# Substitutions in a minibinder against a bacterial tautomerase

Target, a bacterial tautomerase: MPYLQLDVPTRYPVELKRQAALRFAALYARIMQTSIDRVTVGFRELGEGNLWSALGGEPEPAAILMCDVRSGRPPEQRAELAQALIDICVELLGLRSDRLVVEFTQHTGDEMYRAAGGWGPDWSKVEAETNTSV

Starting binder: HNLSLDEAREILLEIRSVLEEHYPDDQEAKVIIKMANILLGYIDSPDGDPDTVDTIVRFIVKELVREFGGNEEVREIRDIVNQ

Backbone model:
Amino acid sequence: MPYLQLDVPTRYPVELKRQAALRFAALYARIMQTSIDRVTVGFRELGEGNLWSALGGEPEPAAILMCDVRSGRPPEQRAELAQALIDICVELLGLRSDRLVVEFTQHTGDEMYRAAGGWGPDWSKVEAETNTSV
Amino acid sequence: HNLSLDEAREILLEIRSVLEEHYPDDQEAKVIIKMANILLGYIDSPDGDPDTVDTIVRFIVKELVREFGGNEEVREIRDIVNQ
């Protein structure tokens, strides 16, 4: 199950976050060719003074979007997703693209466990082709 | 110039009408319709905040134009929102 976590040094109204989560999940589903129902979106509102980038020699407030996905997704697909997610963060959430990083972590199916059904399956290109039709 | 809740409601209803008429099977249209429906519920709630609504409506319209800007009715919606 993909997990998208946005860490920000600010706070947003709940409805704005709800709309962002919907758009993140919809973009993920379209670009990664999977079901929107599989996407989890988290927000970590760390507060002013609690998230910094030291690029350019002086710390500035920054944001990071962590994307945990199944192994094997092509780099080009992940880059398309990253740019689309950045665009939403800029346009809806008012973040600066030059102070936002998207970072991917990858896992196999036997690194995601549920009480119902146990371990998840690995990703494959065949799965993507069969899941995007619905 | 921020949209009033009434103006936002009218715009969201028009967006939904245009997309349902012209793009009933389009997946991006369905996402935009879902965003509009959620926001309509928020507008009608006791906690509906005009500034939050204005921000989201303008985002929805930008997405609408990006995806369907070739449609004349979509461009009319953009023009209304932009004055």

All structures and binding outcomes here are computed predictions, and none has been checked by experiment.

## Ile38→Thr

Problem. Is the Ile38→Thr variant predicted to be a better binder than the starting design?

Solution. No, it is predicted to be far worse. Binder Ile38, on helix 2, rests against target Arg18, and the variant has no reliable placement on the target. The smaller, polar threonine probably covers the hydrocarbon stem of that arginine poorly. The starting design remains the baseline.

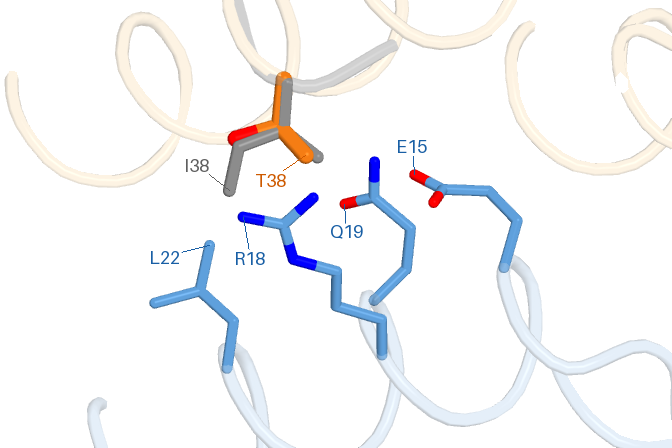
Ile38→Thr is overlaid on the baseline pose near target Arg18 and Leu22, with the old side chain gray, the new one orange and target residues blue. The close-ups each come from a single predicted structure, whose polar contacts are dashed; the text counts only contacts that most of the models share.

## Glu28→Lys, Ile56→Arg and Glu63→Met

Problem. Are Glu28→Lys, Ile56→Arg and Glu63→Met together favourable or unfavourable for predicted binding?

Solution. Strongly unfavourable, and no dependable complex emerges. In the baseline, binder Glu28 forms salt bridges with target Arg23 and Arg30. On binder helix 3, Glu63 also pairs with target Arg23, while Ile56 lies against target Glu15, Leu16 and Gln19. Removing acids and adding positive charge near arginines is a plausible cause, though the substitutions cannot be judged separately.

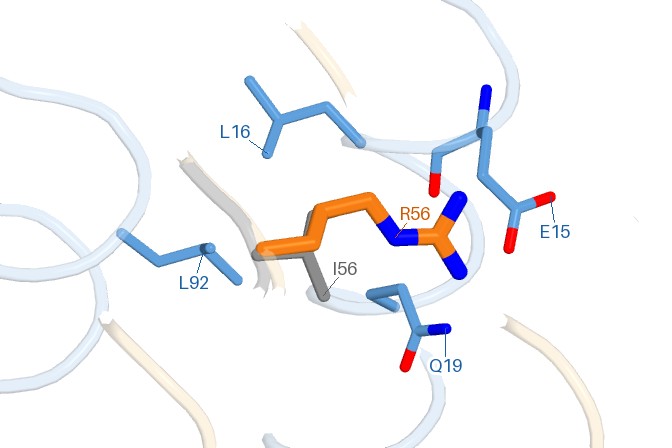
Ile56→Arg is overlaid on the baseline pose beside target Glu15, Leu16 and Gln19.

## Glu28→Leu

Problem. What does Glu28→Leu do to the binder's predicted affinity?

Solution. It lowers it sharply, leaving the binding mode uncertain. Leucine cannot reproduce the glutamate's salt bridges to target Arg23 and Arg30, which suggests that charge pairing matters at this site.

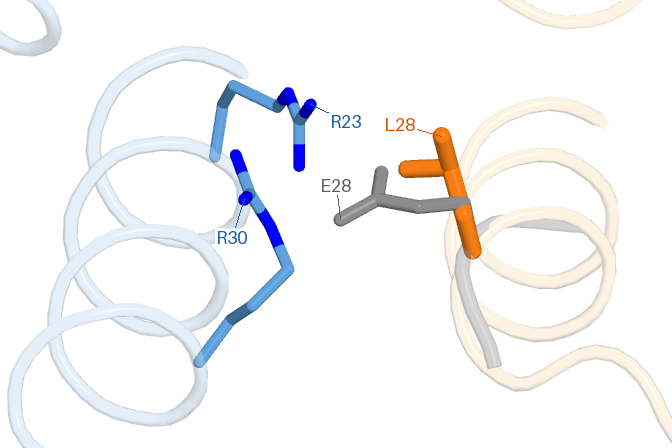
Glu28→Leu is overlaid on the baseline pose beside target Arg23 and Arg30.

## Val31→Ile, Met35→Ala and Thr55→Arg

Problem. If Val31→Ile, Met35→Ala and Thr55→Arg go into the binder, is the modelled complex more or less stable?

Solution. Much less stable, with no trustworthy arrangement. In the baseline, binder Val31 sits against target Ala26, Met35 against target Gln19 and Leu22, and Thr55 grazes target Leu16 and Leu92. Alanine may leave a hollow while the larger residues crowd their sites.

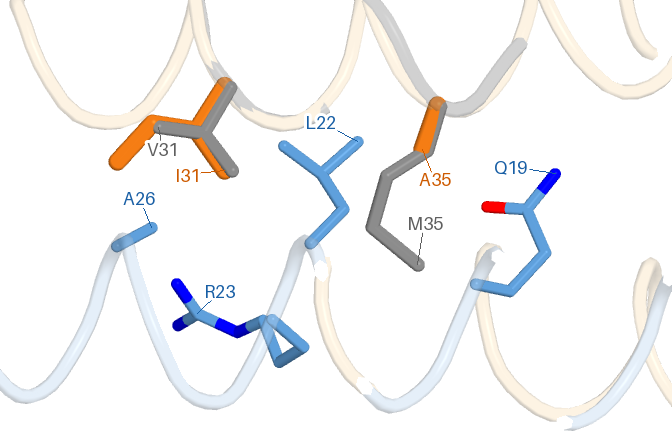
Met35→Ala and Val31→Ile are overlaid on the baseline pose near target Gln19, Leu22 and Ala26.

## Met35→Glu and Thr55→Ile

Problem. Is the variant with Met35→Glu and Thr55→Ile predicted to be the better binder?

Solution. Yes, and it becomes the baseline. Binder Glu35 keeps the backbone hydrogen bond to target Gln19 and the contact with Leu22, stops packing against Gln19, and adds a salt bridge to Arg23. Binder Ile55, like the threonine, only brushes target Leu16 and Leu92.

Elsewhere, binder Glu28 loses its hold on target Arg30, while binder Glu63 settles against target Arg23 and is no longer close to the like-charged Glu91. The new salt bridge is a plausible contributor, but neither substitution is tested alone.

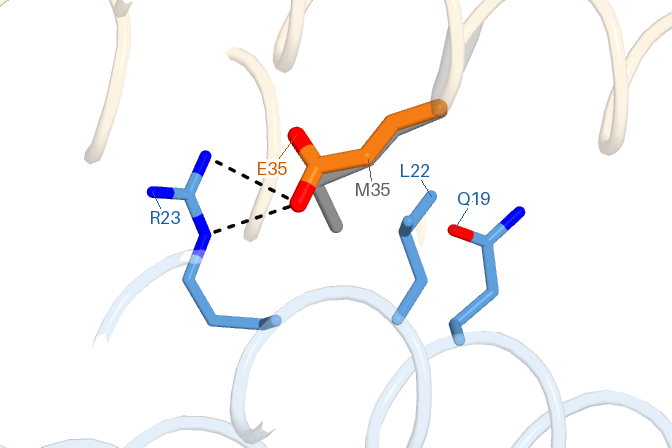
Met35→Glu appears with target Gln19, Leu22 and Arg23.

## Lys62→Leu

Problem. Is Lys62→Leu favourable or unfavourable for predicted binding?

Solution. Favourable, and it is carried into the baseline. On binder helix 3, both residues lie against target Glu91. The lysine makes no salt bridge there, so leucine may supply the same packing with less cost in shedding water. The contacts alone do not explain the gain.

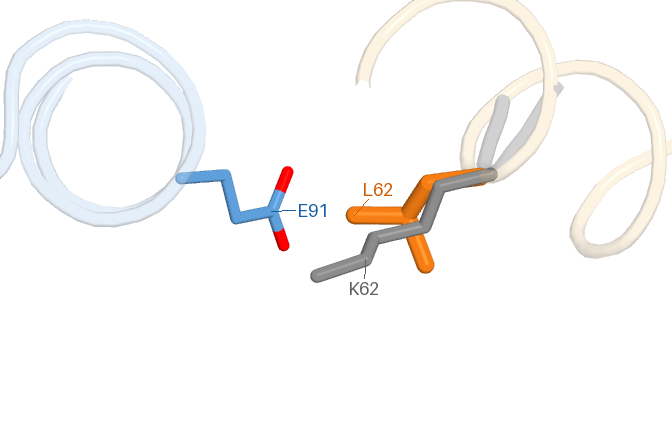
Lys62→Leu appears beside target Glu91.

## Glu63→Gln

Problem. What does Glu63→Gln do to the binder's computed affinity?

Solution. Nothing meaningful, so the baseline keeps Glu63. Glutamine still leans on target Arg23, but exchanges the salt bridge for a hydrogen bond to target Glu91. The trade appears roughly even.

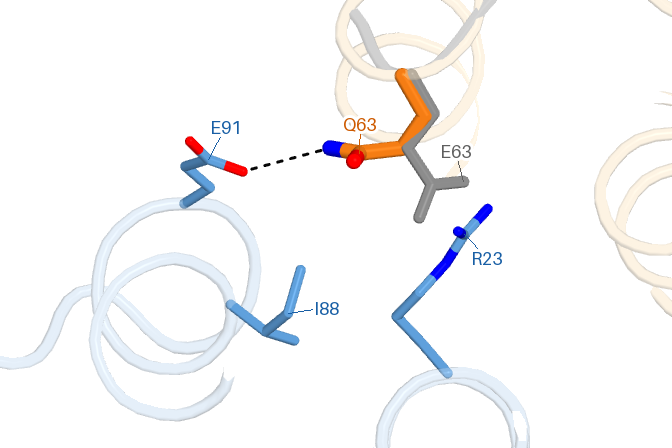
Glu63→Gln appears with target Arg23, Ile88 and Glu91.

## Ile56→Trp and Phe59→Leu

Problem. With Ile56→Trp and Phe59→Leu, is the complex expected to be more or less stable?

Solution. Far less stable, and the binder cannot be placed with confidence. Binder Phe59 normally spans target Arg23, Ile88, Glu91 and Leu92, while Ile56 fits against target Glu15, Leu16 and Gln19. Leucine may underfill the first site, tryptophan may overfill the second, or both.

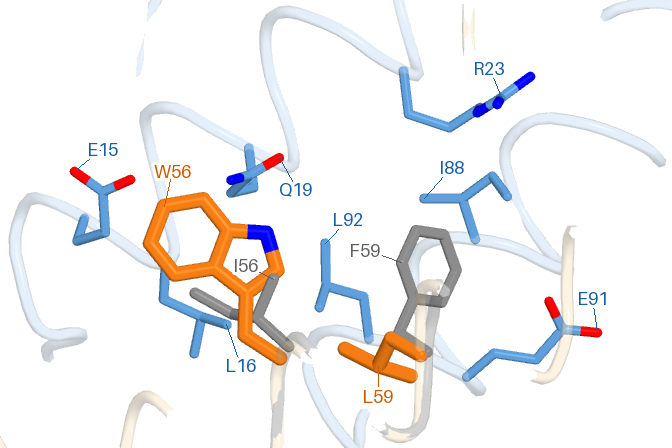
Phe59→Leu and Ile56→Trp are overlaid on the baseline pose near target Leu16, Gln19, Ile88 and Leu92.

## Asp51→Ala

Problem. Is the Asp51→Ala variant predicted to bind better?

Solution. No, it is predicted to be comparable, and Asp51 stays. Neither side chain makes lasting contact with the target from this spot on helix 3, which fits the neutral result.

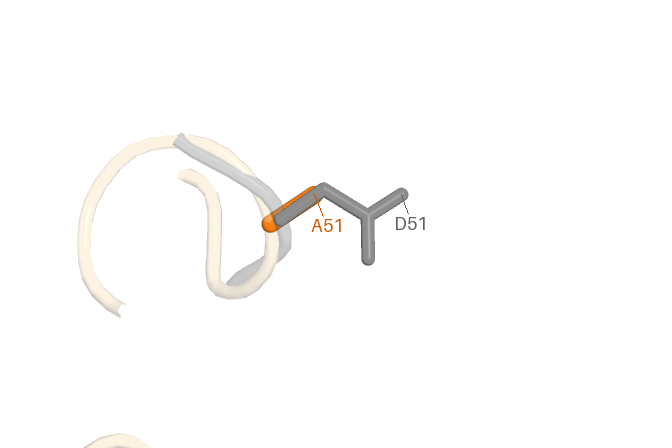
Asp51→Ala is shown with no target residue near enough to draw.

## Leu39→Phe, Leu62→Tyr and Arg66→Tyr

Problem. Is combining Leu39→Phe, Leu62→Tyr and Arg66→Tyr favourable or unfavourable for modelled binding?

Solution. Very unfavourable, with no convincing docking. In the baseline, binder Leu39 skims target Glu15 and Gln19, while binder Leu62 touches target Glu91 and binder Arg66 forms a salt bridge with it. Tyrosine cannot keep that charge pair, and the aromatic rings may also be too bulky.

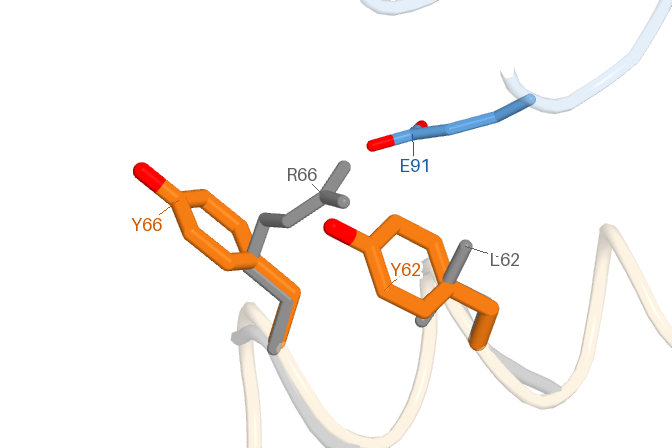
Leu62→Tyr and Arg66→Tyr are overlaid on the baseline pose beside target Glu91.

## Glu63→Asn

Problem. What does Glu63→Asn do to predicted affinity?

Solution. It holds steady, and the baseline is unchanged. Asparagine stays against target Arg23 without the salt bridge, and binder Ile55 gains firmer contact with target Leu16. As with glutamine, the charge at position 63 looks dispensable.

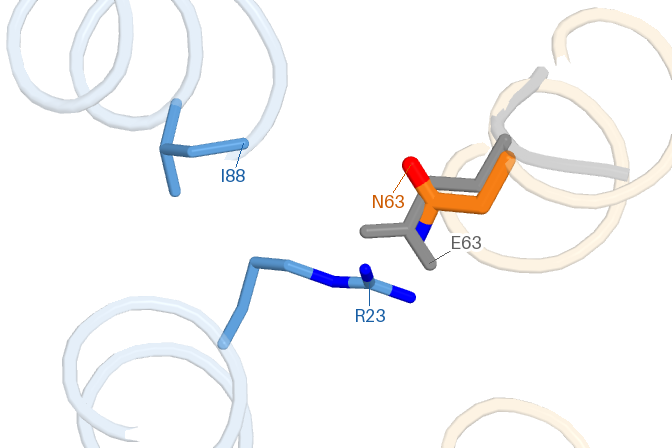
Glu63→Asn appears with target Arg23 and Ile88.

## Ile38→Gln, Leu39→Tyr and Glu63→Gln

Problem. Do Ile38→Gln, Leu39→Tyr and Glu63→Gln make the modelled complex more or less stable?

Solution. Much less stable, with its geometry unresolved. Glu63→Gln is neutral alone, so suspicion falls on the others. Binder Gln38 replaces a hydrophobic contact with target Arg18, and Tyr39 adds bulk near target Glu15 and Gln19.

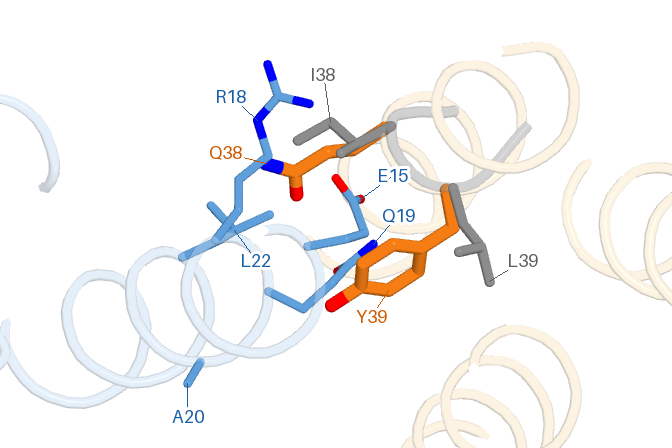
Ile38→Gln and Leu39→Tyr are overlaid on the baseline pose near target Glu15, Arg18 and Gln19.

## Glu35→Ala, Thr52→Ser and Ile55→Lys

Problem. Is the variant with Glu35→Ala, Thr52→Ser and Ile55→Lys predicted to be the better binder?

Solution. No, it is predicted to be far worse and finds no settled position. Alanine lacks the charge and reach with which binder Glu35 engages target Arg23 and Leu22. Binder Thr52 only grazes target Pro13, Glu15 and Leu16, while Lys55 would bring charge near target Leu16 and Leu92. Both Ala35 variants fare badly, but both also put a positive residue at 55, so the cause stays open.

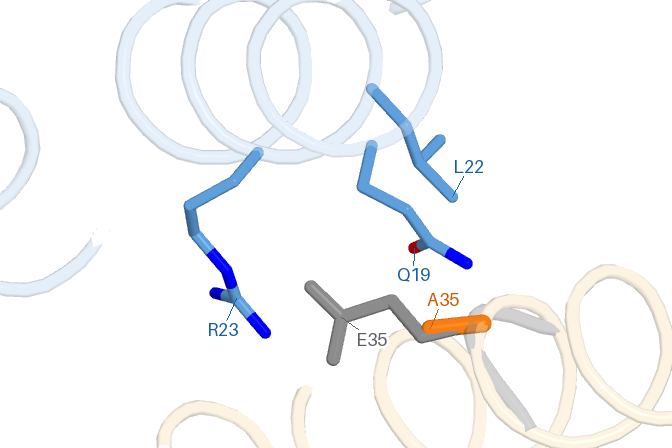
Glu35→Ala is overlaid on the baseline pose beside target Gln19, Leu22 and Arg23.

## Tyr42→Trp, Phe59→Leu and Arg66→Ile

Problem. Are Tyr42→Trp, Phe59→Leu and Arg66→Ile favourable or unfavourable for predicted binding?

Solution. Strongly unfavourable, and the variant's contacts cannot be assigned reliably. The substitutions enlarge the ring resting on target Glu15, shrink the side chain covering target Ile88 and Leu92, and remove the salt bridge to target Glu91. Any of these could contribute.

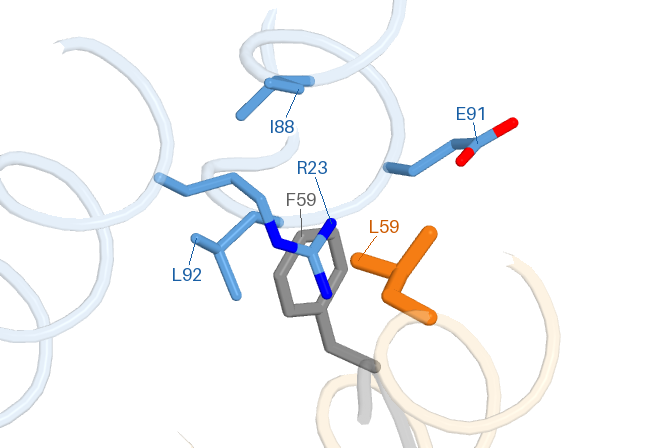
Phe59→Leu appears with target Arg23, Ile88, Glu91 and Leu92.

## Leu39→Met

Problem. What does Leu39→Met do to the binder's expected affinity?

Solution. It lowers it greatly. Leucine and methionine both make only glancing contact with target Glu15 and Gln19, so the contacts do not account for the loss.

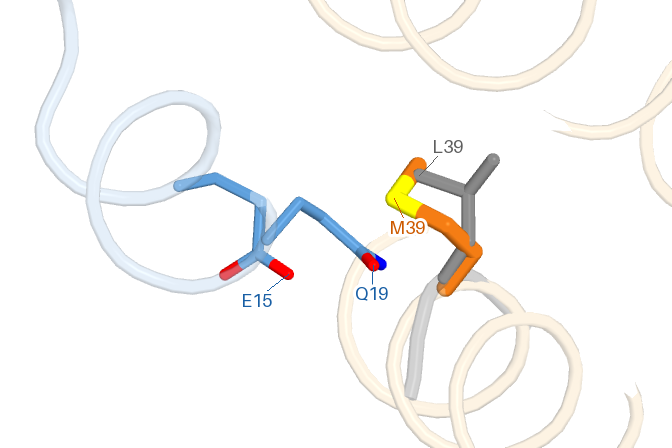
Leu39→Met appears beside target Glu15 and Gln19.

## Glu28→Asp, Val31→Asn and Arg66→Tyr

Problem. With Glu28→Asp, Val31→Asn and Arg66→Tyr, is the computed complex more or less stable?

Solution. Far less stable, with no well-defined binding mode. The shorter binder Asp28 may not reach target Arg23, Asn31 puts a polar group where valine meets target Ala26, and Tyr66 gives up the charge pair with target Glu91. Their individual shares are unknown.

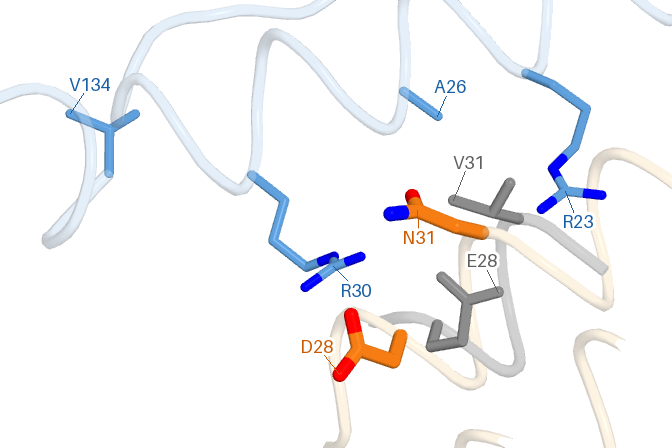
Val31→Asn and Glu28→Asp appear with target Arg23, Ala26 and Arg30.

## Gln27→Phe, Ile32→Gly and Tyr42→Lys

Problem. Is the variant with Gln27→Phe, Ile32→Gly and Tyr42→Lys predicted to bind better?

Solution. No, it is predicted to be far worse, despite new contacts. Binder Phe27 lies against target Arg30 and Val134, where glutamine only brushes Val134, and Lys42 keeps the contact with target Glu15 while adding a salt bridge. Binder Glu28 regains target Arg30, and Glu35 swaps its backbone hydrogen bond to target Gln19 for another hydrogen bond to that residue.

Binder Gly32 loses just a light touch on target Arg23, so the contacts explain little. Glycine may destabilise helix 2, or the tyrosine ring may be missed.

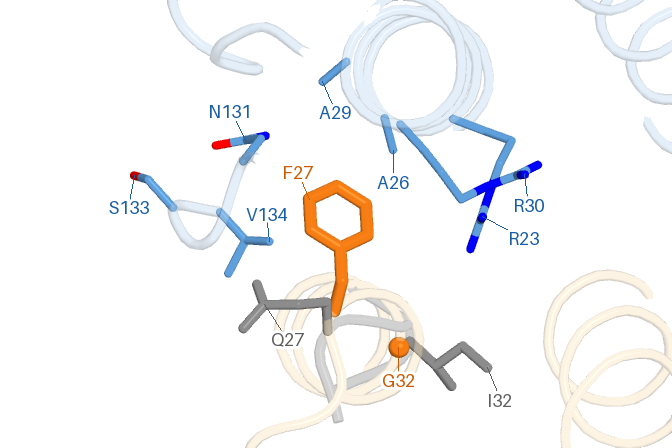
Gln27→Phe and Ile32→Gly appear with target Arg23, Arg30 and Val134.

## Ile38→Leu, Leu39→Ala and Glu63→Gln

Problem. Are Ile38→Leu, Leu39→Ala and Glu63→Gln favourable or unfavourable for predicted binding?

Solution. Favourable, and all three enter the baseline. Binder Leu38 keeps a hydrophobic surface against target Arg18, Ala39 still skims target Glu15 and Gln19, and Gln63 again trades its salt bridge for a hydrogen bond to target Glu91. Binder Thr52 now rests on target Pro13, while binder Lys34 leaves target Leu22.

Because Glu63→Gln is neutral alone, the gain plausibly involves positions 38 and 39, perhaps by letting the helices seat differently.

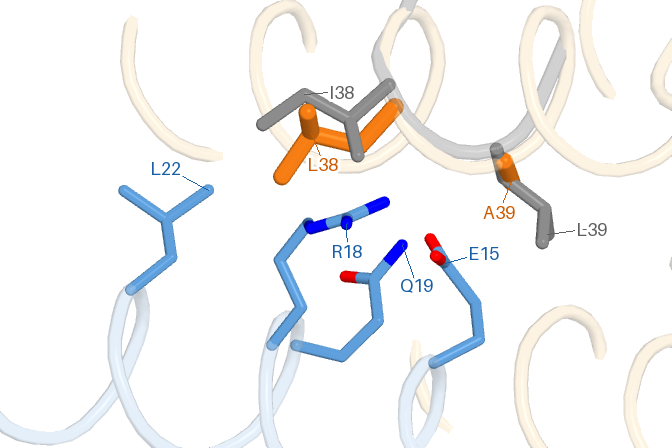
Ile38→Leu and Leu39→Ala appear with target Glu15, Arg18, Gln19 and Leu22.

## Ile32→Val and Glu35→Asp

Problem. What do Ile32→Val and Glu35→Asp do to predicted affinity?

Solution. They lower it sharply and leave no credible docked structure, so the baseline stands. Each removes only a methylene group. Binder Asp35 may be too short to engage both target Leu22 and Arg23, although trimming Ile32, which grazes target Arg23, could also matter.

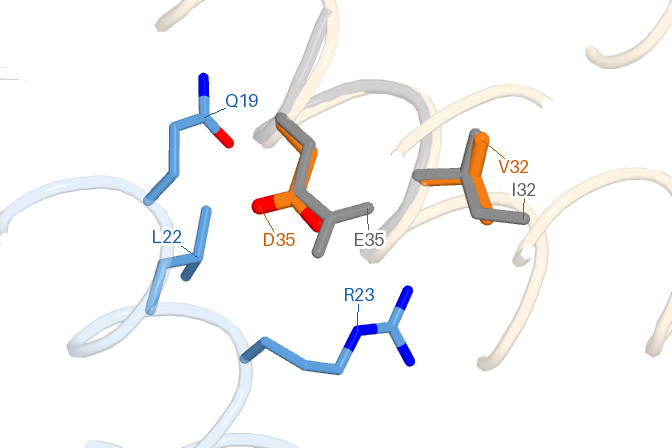
Glu35→Asp and Ile32→Val are overlaid on the baseline pose near target Gln19, Leu22 and Arg23.

## The resulting binder and the target's preferences

The best design carries Met35→Glu, Ile38→Leu, Leu39→Ala, Thr55→Ile, Lys62→Leu and Glu63→Gln. Its interface is modelled with confidence, and it is predicted to bind far better than the start.

Final binder: HNLSLDEAREILLEIRSVLEEHYPDDQEAKVIIKEANLALGYIDSPDGDPDTVDIIVRFIVLQLVREFGGNEEVREIRDIVNQ

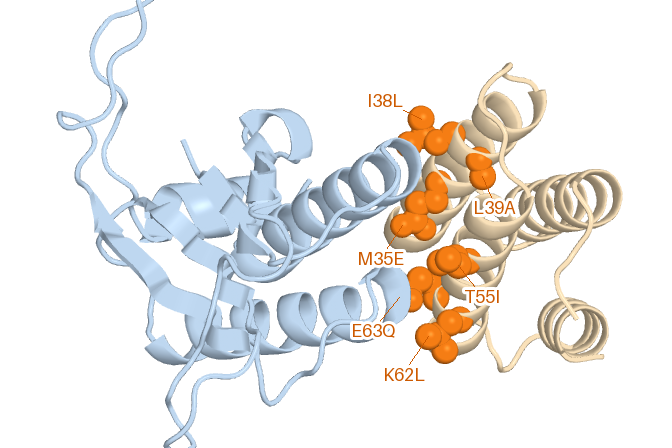
The whole complex shows the target in pale blue and the binder in pale orange, with side chains that differ from the start as orange spheres.

On binder helix 2, the predictions favour glutamates at 28 and 35 to pair with target Arg23. They also favour hydrophobic packing, with Val31 on target Ala26, Leu38 on target Arg18 and Tyr42 on target Glu15, alongside a small alanine at 39.

On helix 3, the favoured design sets Thr52, Ile55 and Ile56 around target Leu16, and the Phe59 ring across target Arg23, Ile88, Glu91 and Leu92. Target Glu91 receives packing from binder Leu62, a hydrogen bond from Gln63 and a salt bridge from Arg66. Position 63 accepts glutamate or either amide.

The clearest things to avoid in the binder are leucine at 28, threonine at 38 and methionine at 39. With less certainty, since the evidence comes from combined substitutions, the predictions also disfavour shortened acids at 28 and 35, glycine at 32, aromatics at 39, positive charge at 55 or 56, and the loss of Phe59 or Arg66.